The target was a guanylate cyclase from Ottowia, possibly a single domain of it. The binding site was made mostly of loops, with a few helix and strand residues among them.

Target sequence: MENALLALRAHLDQGGLPAGLKFLNDRVSHRFTGVYRLQGGTMHNAGLIDKRGEIAPDALLAVPLTSSFCQFVLRDGVFATGLSGSDDRLAGHPYQGVLNSYVGLPLTRTGDDLQGTLCHFDFEPVQVPEPEFDFLRKAALLLPRYLPRG

Starting minibinder, 82 residues: SRERLRRIVREGDYGGLYYWLLEVVLRIAVLSPEEQAEAFREMRAQLQEALPALRADPSPRAQELAGIVERKLRNIEVILAQ

Co-folded model of the target and the binder:
Amino acid sequence: MENALLALRAHLDQGGLPAGLKFLNDRVSHRFTGVYRLQGGTMHNAGLIDKRGEIAPDALLAVPLTSSFCQFVLRDGVFATGLSGSDDRLAGHPYQGVLNSYVGLPLTRTGDDLQGTLCHFDFEPVQVPEPEFDFLRKAALLLPRYLPRG
Amino acid sequence: SRERLRRIVREGDYGGLYYWLLEVVLRIAVLSPEEQAEAFREMRAQLQEALPALRADPSPRAQELAGIVERKLRNIEVILAQ
């Protein structure tokens, strides 16, 4: 735990948000790791790692809040599903069965109005072990200082 | 037009199927409520058309995608019942 947080901080200090997000993505099976910021009812991508290294489609760069799992993160302080297609909490949600796995934690920052999320997600089902989830919670506390003001 | 999903399935571009699902849902999200219901009916029709080819392909990838399509179809029924 402490060694992983030190390593994350080193990556962030040396290579900024992209290097930190790559470090986070390398720890899990999820294809995507991202940071999104709420602006005007839309979650705008502020950083995205695709494990396959492909150019991100426009559909991943801006997502309406009410059509995203980010709404639950911002409302409840956390949201995770390993298989959205079978998750009763998501009955009737448009992303059910599209993003089959998602884990998200809120990003906030003293001194401004940041409402953001740090997330891992995939089209395919993925489970996150509790120790990795615990690490992600601590990573979410560290990450906001590396986000641009705006 | 239904041709994009038909091409994805015909050509075995199963990576494209995931992006198709995402893009359709996001385009629907900005429509009026009445337009959303019609758009989900169209999405349902296209997925129903695609499903037999996915079920017929014995590869593990096509079977996994058939499961994803089946679960999405169930989700669309819930959406339309609201």
């Amino acid at each position: 735990m402490e060694n992983a947080l030190l390593a994350l901080r080193a990556h962030l200090d040396q290579g900024g948000l992209p290097a930190g997000l790559k470090f986070l993505n390398d720890r899990v099976s999820h294809r995507f790791t991202g940071v999104y910021r709420l602006q005007g009812g839309t979650m705008h991508n502020a950083g995205l790692i695709d494990k396959r290294g492909e150019i991100a489609p426009d559909a991943l760069l801006a997502v309406p809040l009410t059509s995203s799992f980010c709404q639950f993160v911002l409302r409840d302080g956390v949201f995770a599903t390993g298989l959205s297609g079978s998750d009763d909490r998501l009955a009737g949600h448009p992303y059910q069965g599209v993003l089959n796995s998602y884990v998200g934690l809120p990003l906030t920052r003293t001194g401004d109005d940041l409402q953001g999320t740090l997330c891992h997600f995939d089209f395919e089902p993925v489970q996150v072990p509790e120790p990795e989830f615990d690490f992600l919670r601590k990573a979410a506390l560290l990450l906001p200082r590396y986000l641009p003001r705006g | 037009s239904r041709e994009r999903l038909r091409r994805i399935v015909r050509e075995g571009d199963y990576g494209g199927l995931y992006y198709w699902l995402l893009e359709v849902v996001l385009r629907i999200a900005v429509l009026s409520p009445e337009e959303q219901a019609e758009a989900f009916r169209e999405m349902r029709a296209q997925l129903q058309e695609a499903l037999p080819a996915l079920r017929a392909d014995p590869s593990p990838r096509a079977q996994e995608l058939a499961g994803i399509v089946e679960r999405k179809l169930r989700n669309i029924e819930v959406i339309l019942a609201q």

All structures and binding effects here were predicted by computation, not measured.

At the start, binder helix 2 laid Tyr18, Tyr19, Leu21, Leu22, Val25 and Leu26 across a largely nonpolar target surface that included Pro57, Ala59, Tyr95, Val98 and Phe123. Helix 4 followed the target loop from Ala91 to Val98. Each design was built on the running best, and its substitutions were kept only if it ranked higher.

## Design 1: R61E and K72A

If R61E and K72A were made, the prediction ran, binding would be severely compromised. Binder Arg61 had formed a salt bridge with target Glu124, and binder Lys72 had hydrogen-bonded to the target backbone at Pro94 and Gln96. The variant could not be placed reliably. Either charge reversal beside Glu124 or removal of the lysine's amino group could have been responsible.

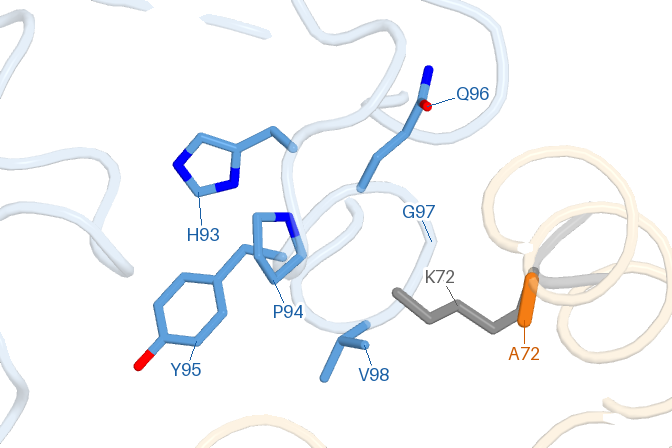
K72A laid onto the earlier pose, with the old side chain gray, the new one orange and target His93 to Val98 blue. These views use one predicted model apiece and draw its polar contacts as dashes; only those that persist from model to model count as bonds in the text.

## Design 2: Q82Y

With Q82Y, recognition of the target was predicted to deteriorate. The binder's terminal Gln82 had only grazed target Ala91 and Gly92, and tyrosine found no lasting contact. So small a change in contacts did not explain the decline.

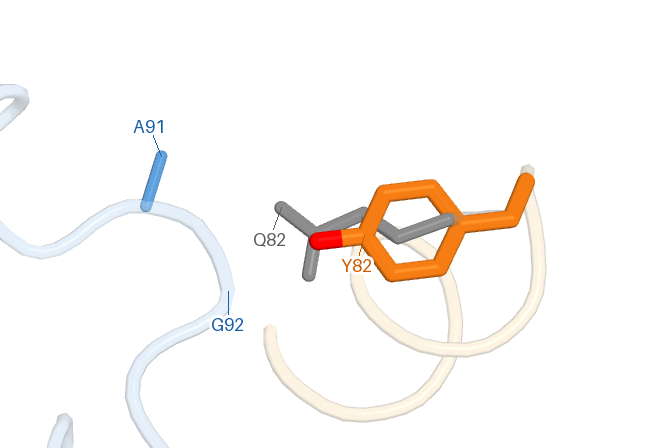
Q82Y with target Ala91 and Gly92.

## Design 3: L21I and V78M

L21I with V78M was annotated as a predicted loss of binding. Binder Leu21 had rested on target Val98, and binder Val78 on target Ala91 and Gly92. No dependable pose emerged, so a poor fit of either the β-branched isoleucine or the longer methionine remained conjecture.

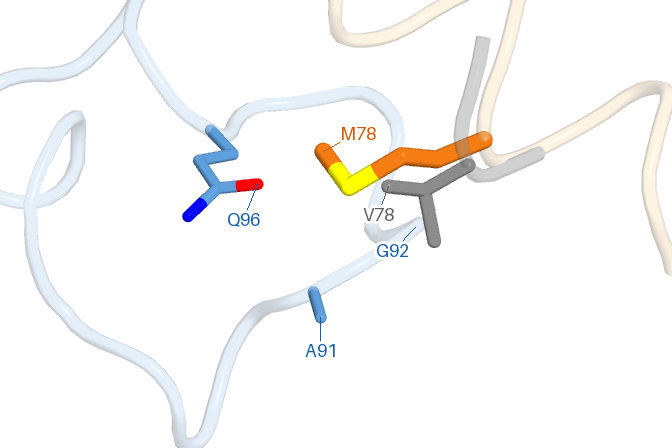
V78M with target Ala91, Gly92 and Gln96.

## Design 4: Y18L

If Y18L were made, modelled binding would be essentially untouched. Leucine packed against target Phe123 as binder Tyr18 had, suggesting that this contact needed nonpolar bulk more than an aromatic ring. The starting design remained the running best.

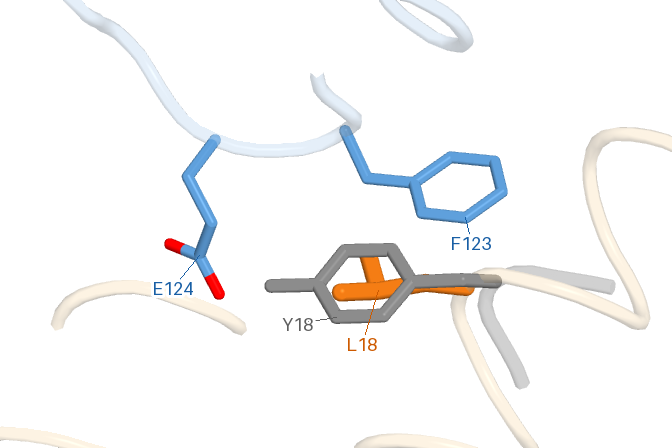
Y18L with target Phe123 and Glu124.

## Design 5: V25M and L26I

With V25M and L26I, recognition was expected to worsen. Binder Met25 kept valine's contacts with target Pro94 and Tyr95. Binder Ile26 held target Ala59 but traded Val63 and Tyr95 for Pro64, while binder Leu22 came off Ala59. Leucine's shape may have reached Tyr95 better, although crowding by the methionine could not be excluded.

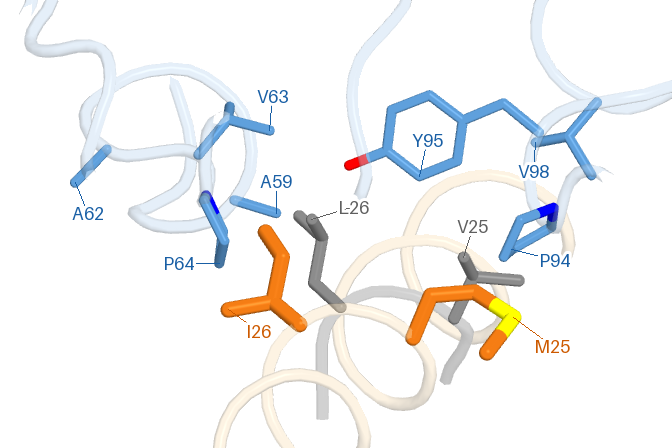
V25M and L26I with target Ala59, Val63, Pro64, Pro94 and Tyr95.

## Design 6: L22Q and F40Y

L22Q with F40Y was annotated, on prediction, as probably a worse binder. Binder Leu22 had sat among target Ala59, Leu60, Tyr95, Val98 and Phe123, whereas binder Phe40, on helix 3, had only brushed target Pro94. The variant's pose was uncertain. A polar amide in that nonpolar cluster seemed the likelier cause, but it was not tested alone.

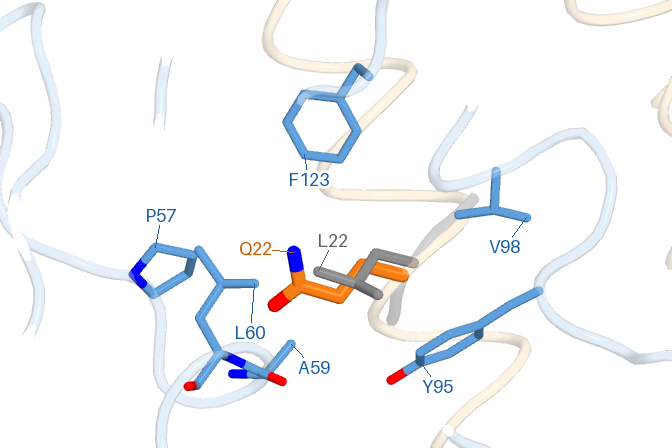
L22Q laid onto the earlier pose, with target Ala59, Leu60, Tyr95, Val98 and Phe123.

## Design 7: G15Q and R71Q

If G15Q and R71Q were made, predicted binding would be improved. Binder Gly15 had made no stable contact, but glutamine there hydrogen-bonded to target Arg31 and Glu124 and lay against Arg52. An amide both donates and accepts hydrogen bonds, which suits neighbours of opposite charge. Binder Gln71 touched target Gly85 as arginine had, and binder Leu22 lost target Ala59. The new bonds pointed to Gln15 without isolating it, and both substitutions entered the running best.

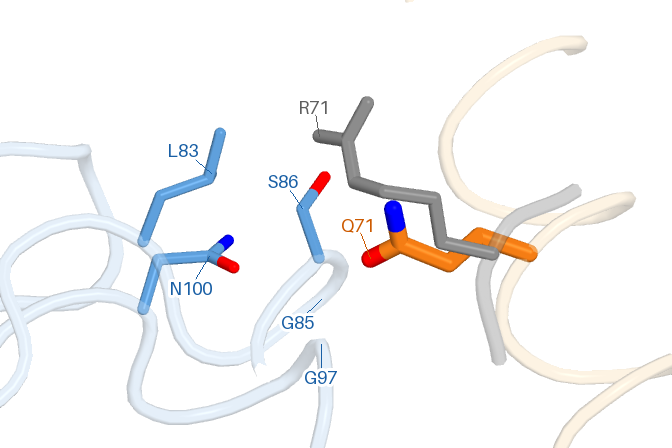
R71Q with target Leu83, Gly85 and Ser86.

## Design 8: L22M and E23K

With L22M and E23K, computed recognition deteriorated sharply. Binder Met22 gained target Ala59 but gave up Val98, and binder position 23 moved its faint contact from target Pro57 to Ala59. Hydrogen bonds from binder Gln15 to target Glu124 and from binder Tyr18 to target Asn100 also disappeared. Altered central packing, the charge reversal or both may have unsettled helix 2.

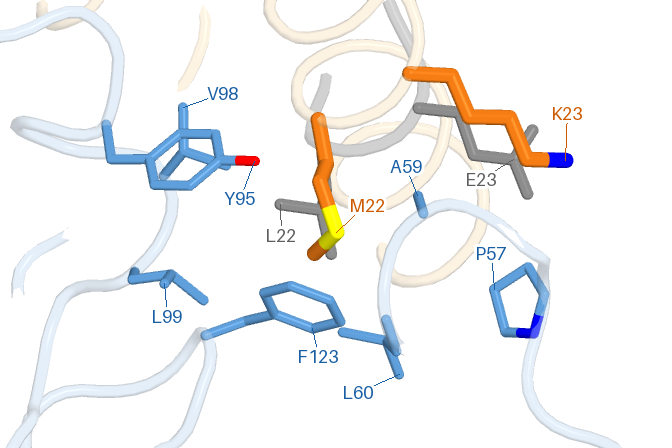
L22M and E23K with target Pro57, Ala59, Tyr95, Val98 and Phe123.

## Design 9: Y19R

Y19R was annotated as a large predicted gain in binding. Binder Tyr19 had lain against target Pro57 and Phe123. Arginine kept Phe123 and added a salt bridge to target Glu54 and a hydrogen bond to the Ile55 backbone, which apparently outweighed the like charge of nearby target Arg31. Target Leu60 switched from binder Leu22 to Leu26, and binder Val30 reached target Pro64. This became the running best.

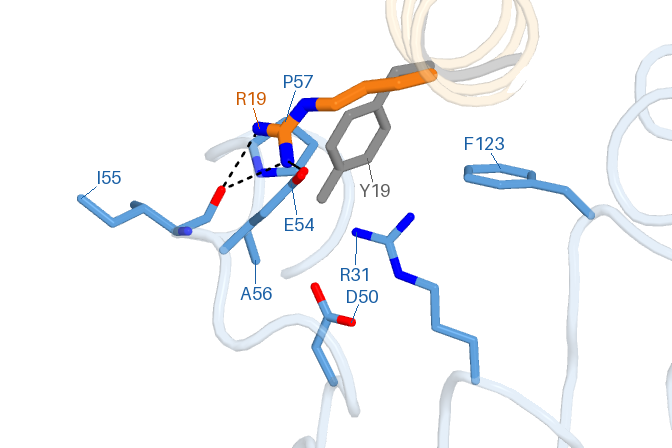
Y19R with target Arg31, Glu54, Ile55, Pro57 and Phe123.

## Design 10: L21M and F40Y

If L21M and F40Y were made, binding would be expected to improve. Binder Met21 sat on target Val98 as leucine had, while binder Tyr40 barely met target Pro94, which phenylalanine had packed against. Binder Val25 and Ile79 also left Pro94, and binder Arg19 gained target Pro57. These shifts did not clearly explain the gain or assign it to either substitution. Both were carried forward.

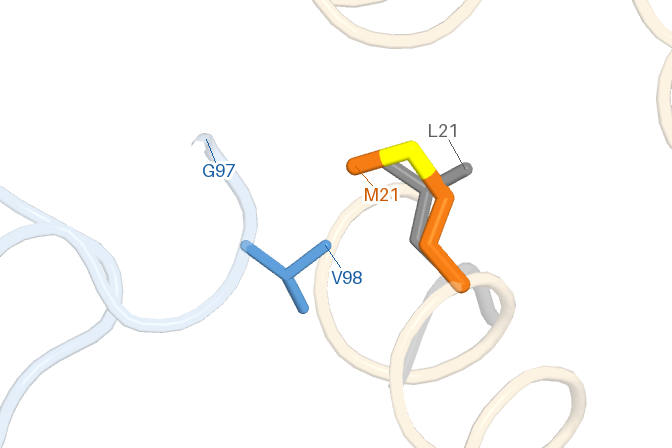
L21M with target Gly97 and Val98.

## Design 11: Y14V and Y18V

With Y14V and Y18V, recognition was predicted to fall steeply. Binder Tyr14 had packed and hydrogen-bonded against target Glu124, and valine there had no steady partner. Binder Val18 still touched target Val98 and Phe123 but could not bond to Asn100. Lost reach and lost hydroxyls were plausible causes. Leucine had been tolerated at position 18, though in an earlier background.

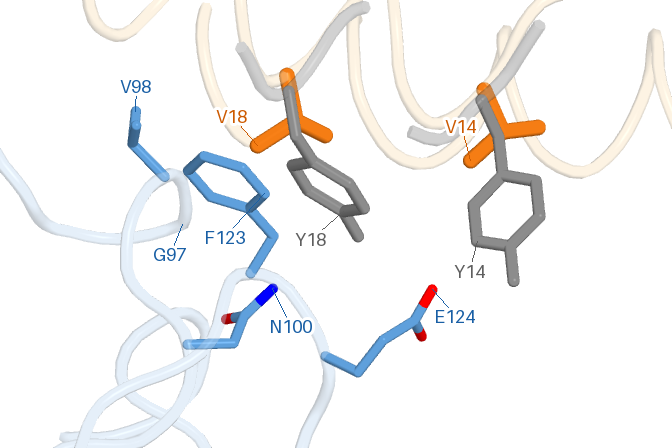
Y14V and Y18V with target Val98, Asn100, Phe123 and Glu124.

## Design 12: K72L

K72L was annotated, from the model, as probably a far worse binder. Binder Lys72 had lain along target Val98 and hydrogen-bonded to the Pro94 backbone. As in design 1, no trustworthy pose was found without it. Leucine offers nonpolar bulk but no side-chain donor, so the amino group at the end of a long chain probably mattered.

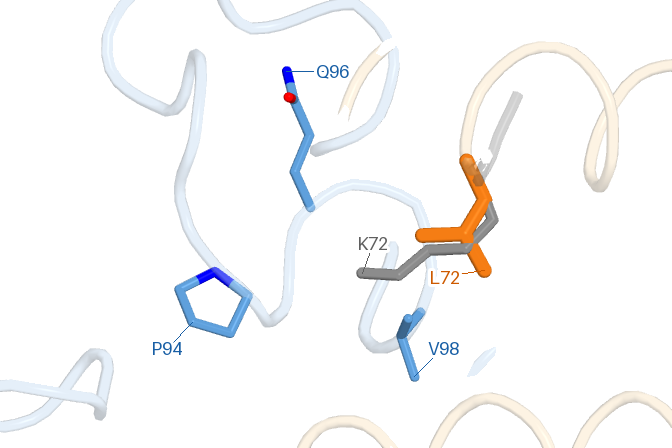
K72L laid onto the earlier pose, with target Pro94, Gln96 and Val98.

## Design 13: E23H

If E23H were made, computed binding would be badly compromised. Binder Glu23 had packed against target Pro57, whereas histidine held no consistent contact. Binder Leu22 regained target Leu60. The lost packing or negative charge may have contributed, but the contacts hardly accounted for so large a drop.

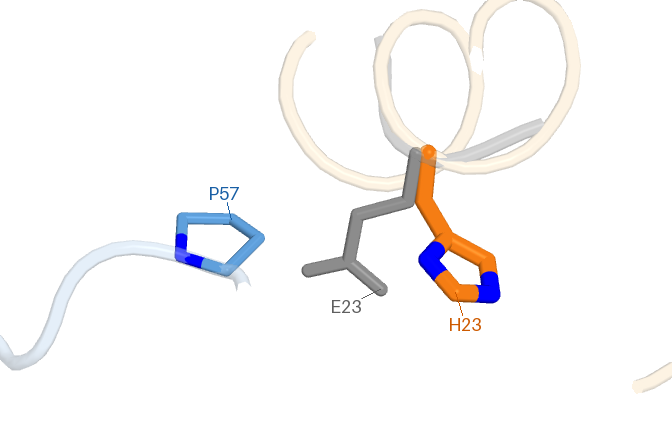
E23H with target Pro57.

## Design 14: Y18R and R19Y

With Y18R and R19Y, modelled recognition deteriorated. Binder Arg18 swapped the hydrogen bond to target Asn100 for one to the Gly97 backbone. Binder Tyr19 packed against target Arg31, Pro57 and Phe123 but lacked the bonds to Glu54 and Ile55, and binder Tyr14 lost target Glu124. An arginine one position earlier apparently could not stand in for Arg19.

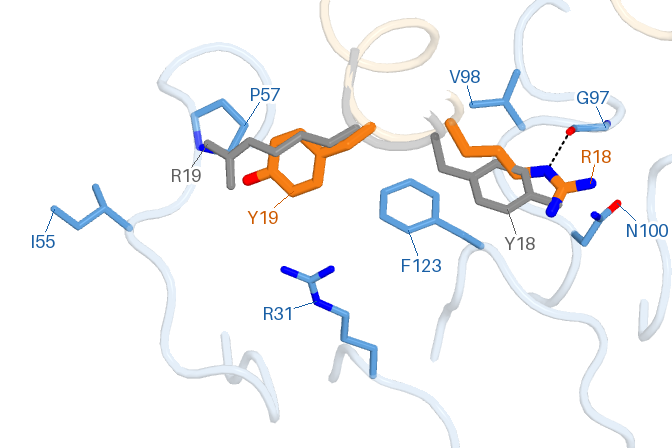
Y18R and R19Y with target Arg31, Ile55, Gly97, Asn100 and Phe123.

## Design 15: Y18R and R19F

Y18R with R19F was annotated as a large predicted loss of binding. Binder Arg18 again bonded to the target Gly97 backbone, this time leaving Val98. Binder Phe19 kept only the packing against target Pro57 and Phe123, and binder Asn75 lost its bond to target Gln96. Only a hydroxyl separated this from design 14, which suggested that position 19 benefited from a polar tip.

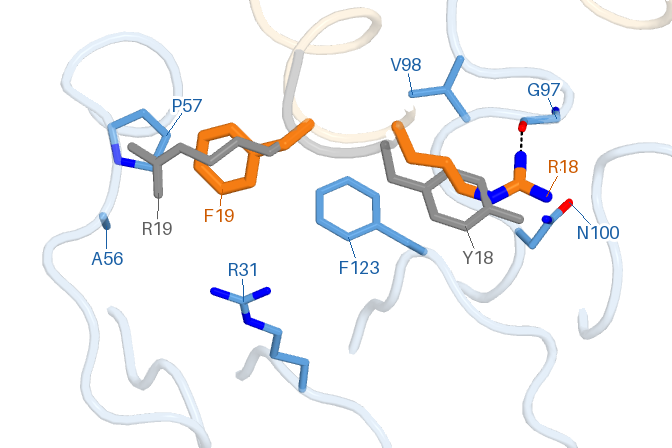
Y18R and R19F with target Pro57, Gly97, Val98 and Phe123.

## Design 16: Q15F

If Q15F were made, predicted binding would be greatly weakened. Binder Phe15 leaned on target Glu124 but lost glutamine's hydrogen bonds to it and Arg31, along with the Arg52 contact. Binder Arg19 also slipped off target Phe123. This charged patch seemed to reward hydrogen bonding over bulk.

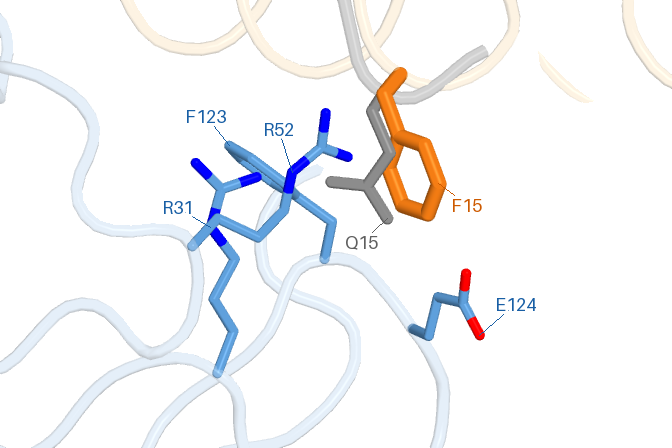
Q15F with target Arg31, Arg52, Phe123 and Glu124.

## Design 17: N75L

With N75L, recognition was expected to deteriorate greatly. Binder Asn75 had hydrogen-bonded to target Gln96 and the His93 backbone, while the similarly sized leucine merely packed against Gln96. Binder Tyr18 also lost its bond to target Asn100. Extra packing elsewhere and a bond from binder Lys72 to the target Gln96 backbone apparently did not make up for the missing amide.

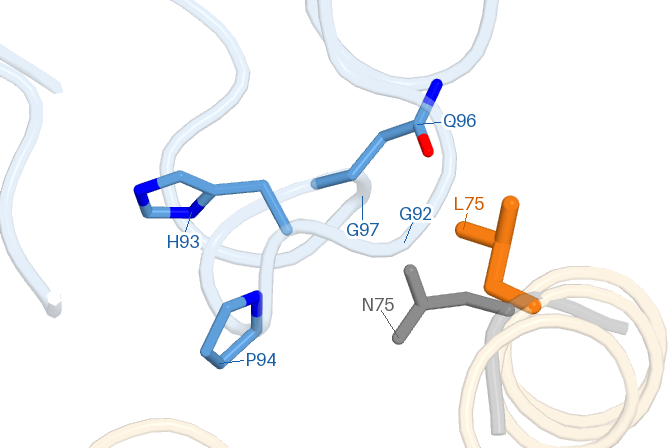
N75L with target Gly92, His93 and Gln96.

## Design 18: V25D and Q71E

V25D with Q71E was annotated, on prediction, as probably a much worse binder. Binder Asp25 scarcely reached target Tyr95, where valine had packed, and binder Glu71 lost target Gly85. The pose shifted, and binder Leu22 left target Val98. Burying a carboxylate against an aromatic ring is costly and may have driven the shift, though the two substitutions were not separated.

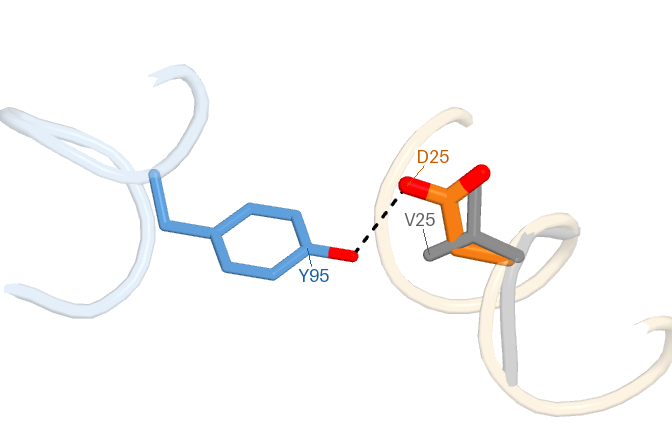
V25D with target Tyr95, the old binder laid onto the new pose.

## Design 19: E23T and Q82H

If E23T and Q82H were made, modelled binding would be severely compromised. Binder Thr23 only skimmed target Pro57, and binder His82 lost glutamine's slight touch on target Ala91 and Gly92. Single substitutions at each position had already fared poorly, so either could have contributed. The contacts left the size of the loss unexplained.

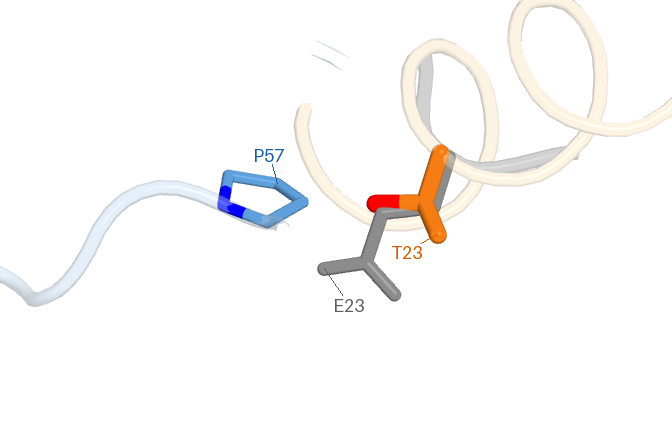
E23T with target Pro57.

## Overall best

Design 10 was the overall best, carrying G15Q, Y19R, L21M, F40Y and R71Q. It was predicted to bind far better than the start, and its interface was modelled with confidence.

Final sequence: SRERLRRIVREGDYQGLYRWMLEVVLRIAVLSPEEQAEAYREMRAQLQEALPALRADPSPRAQELAGIVEQKLRNIEVILAQ

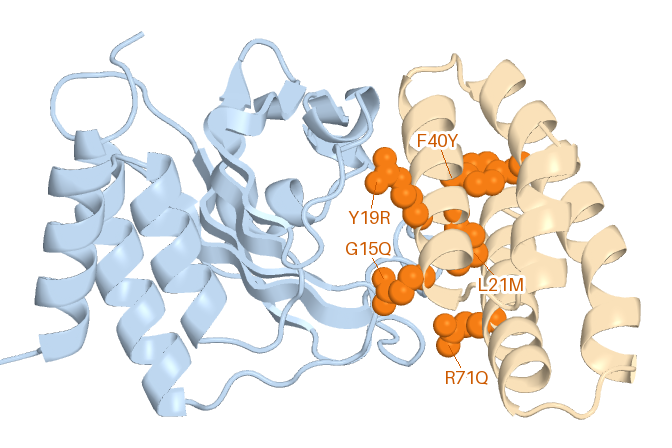
The final complex, with the target pale blue, the binder pale orange and side chains that differ from the start as orange spheres.

## What the target wanted

The predictions favored a nonpolar centre on binder helix 2, with Met21, Leu22, Val25 and Leu26 covering target Ala59, Leu60, Val63, Tyr95, Val98 and Phe123. Binder position 18 took tyrosine or, early on, leucine against Phe123.

Around that centre they favored polar side chains that reached specific target partners: binder Tyr14 to Glu124, Gln15 to Arg31 and Glu124, and Arg19 to Glu54 and the Ile55 backbone. On binder helix 4, they favored Lys72 and Asn75, which hydrogen-bonded to the target's His93 to Gln96 loop.

They disfavored nonpolar replacements at binder positions 15, 72 and 75 and, in paired substitutions, aromatics at 19 and polar or charged residues at 22 and 25. They also favored keeping binder Glu23 and Gln82, for reasons the contacts did not reveal.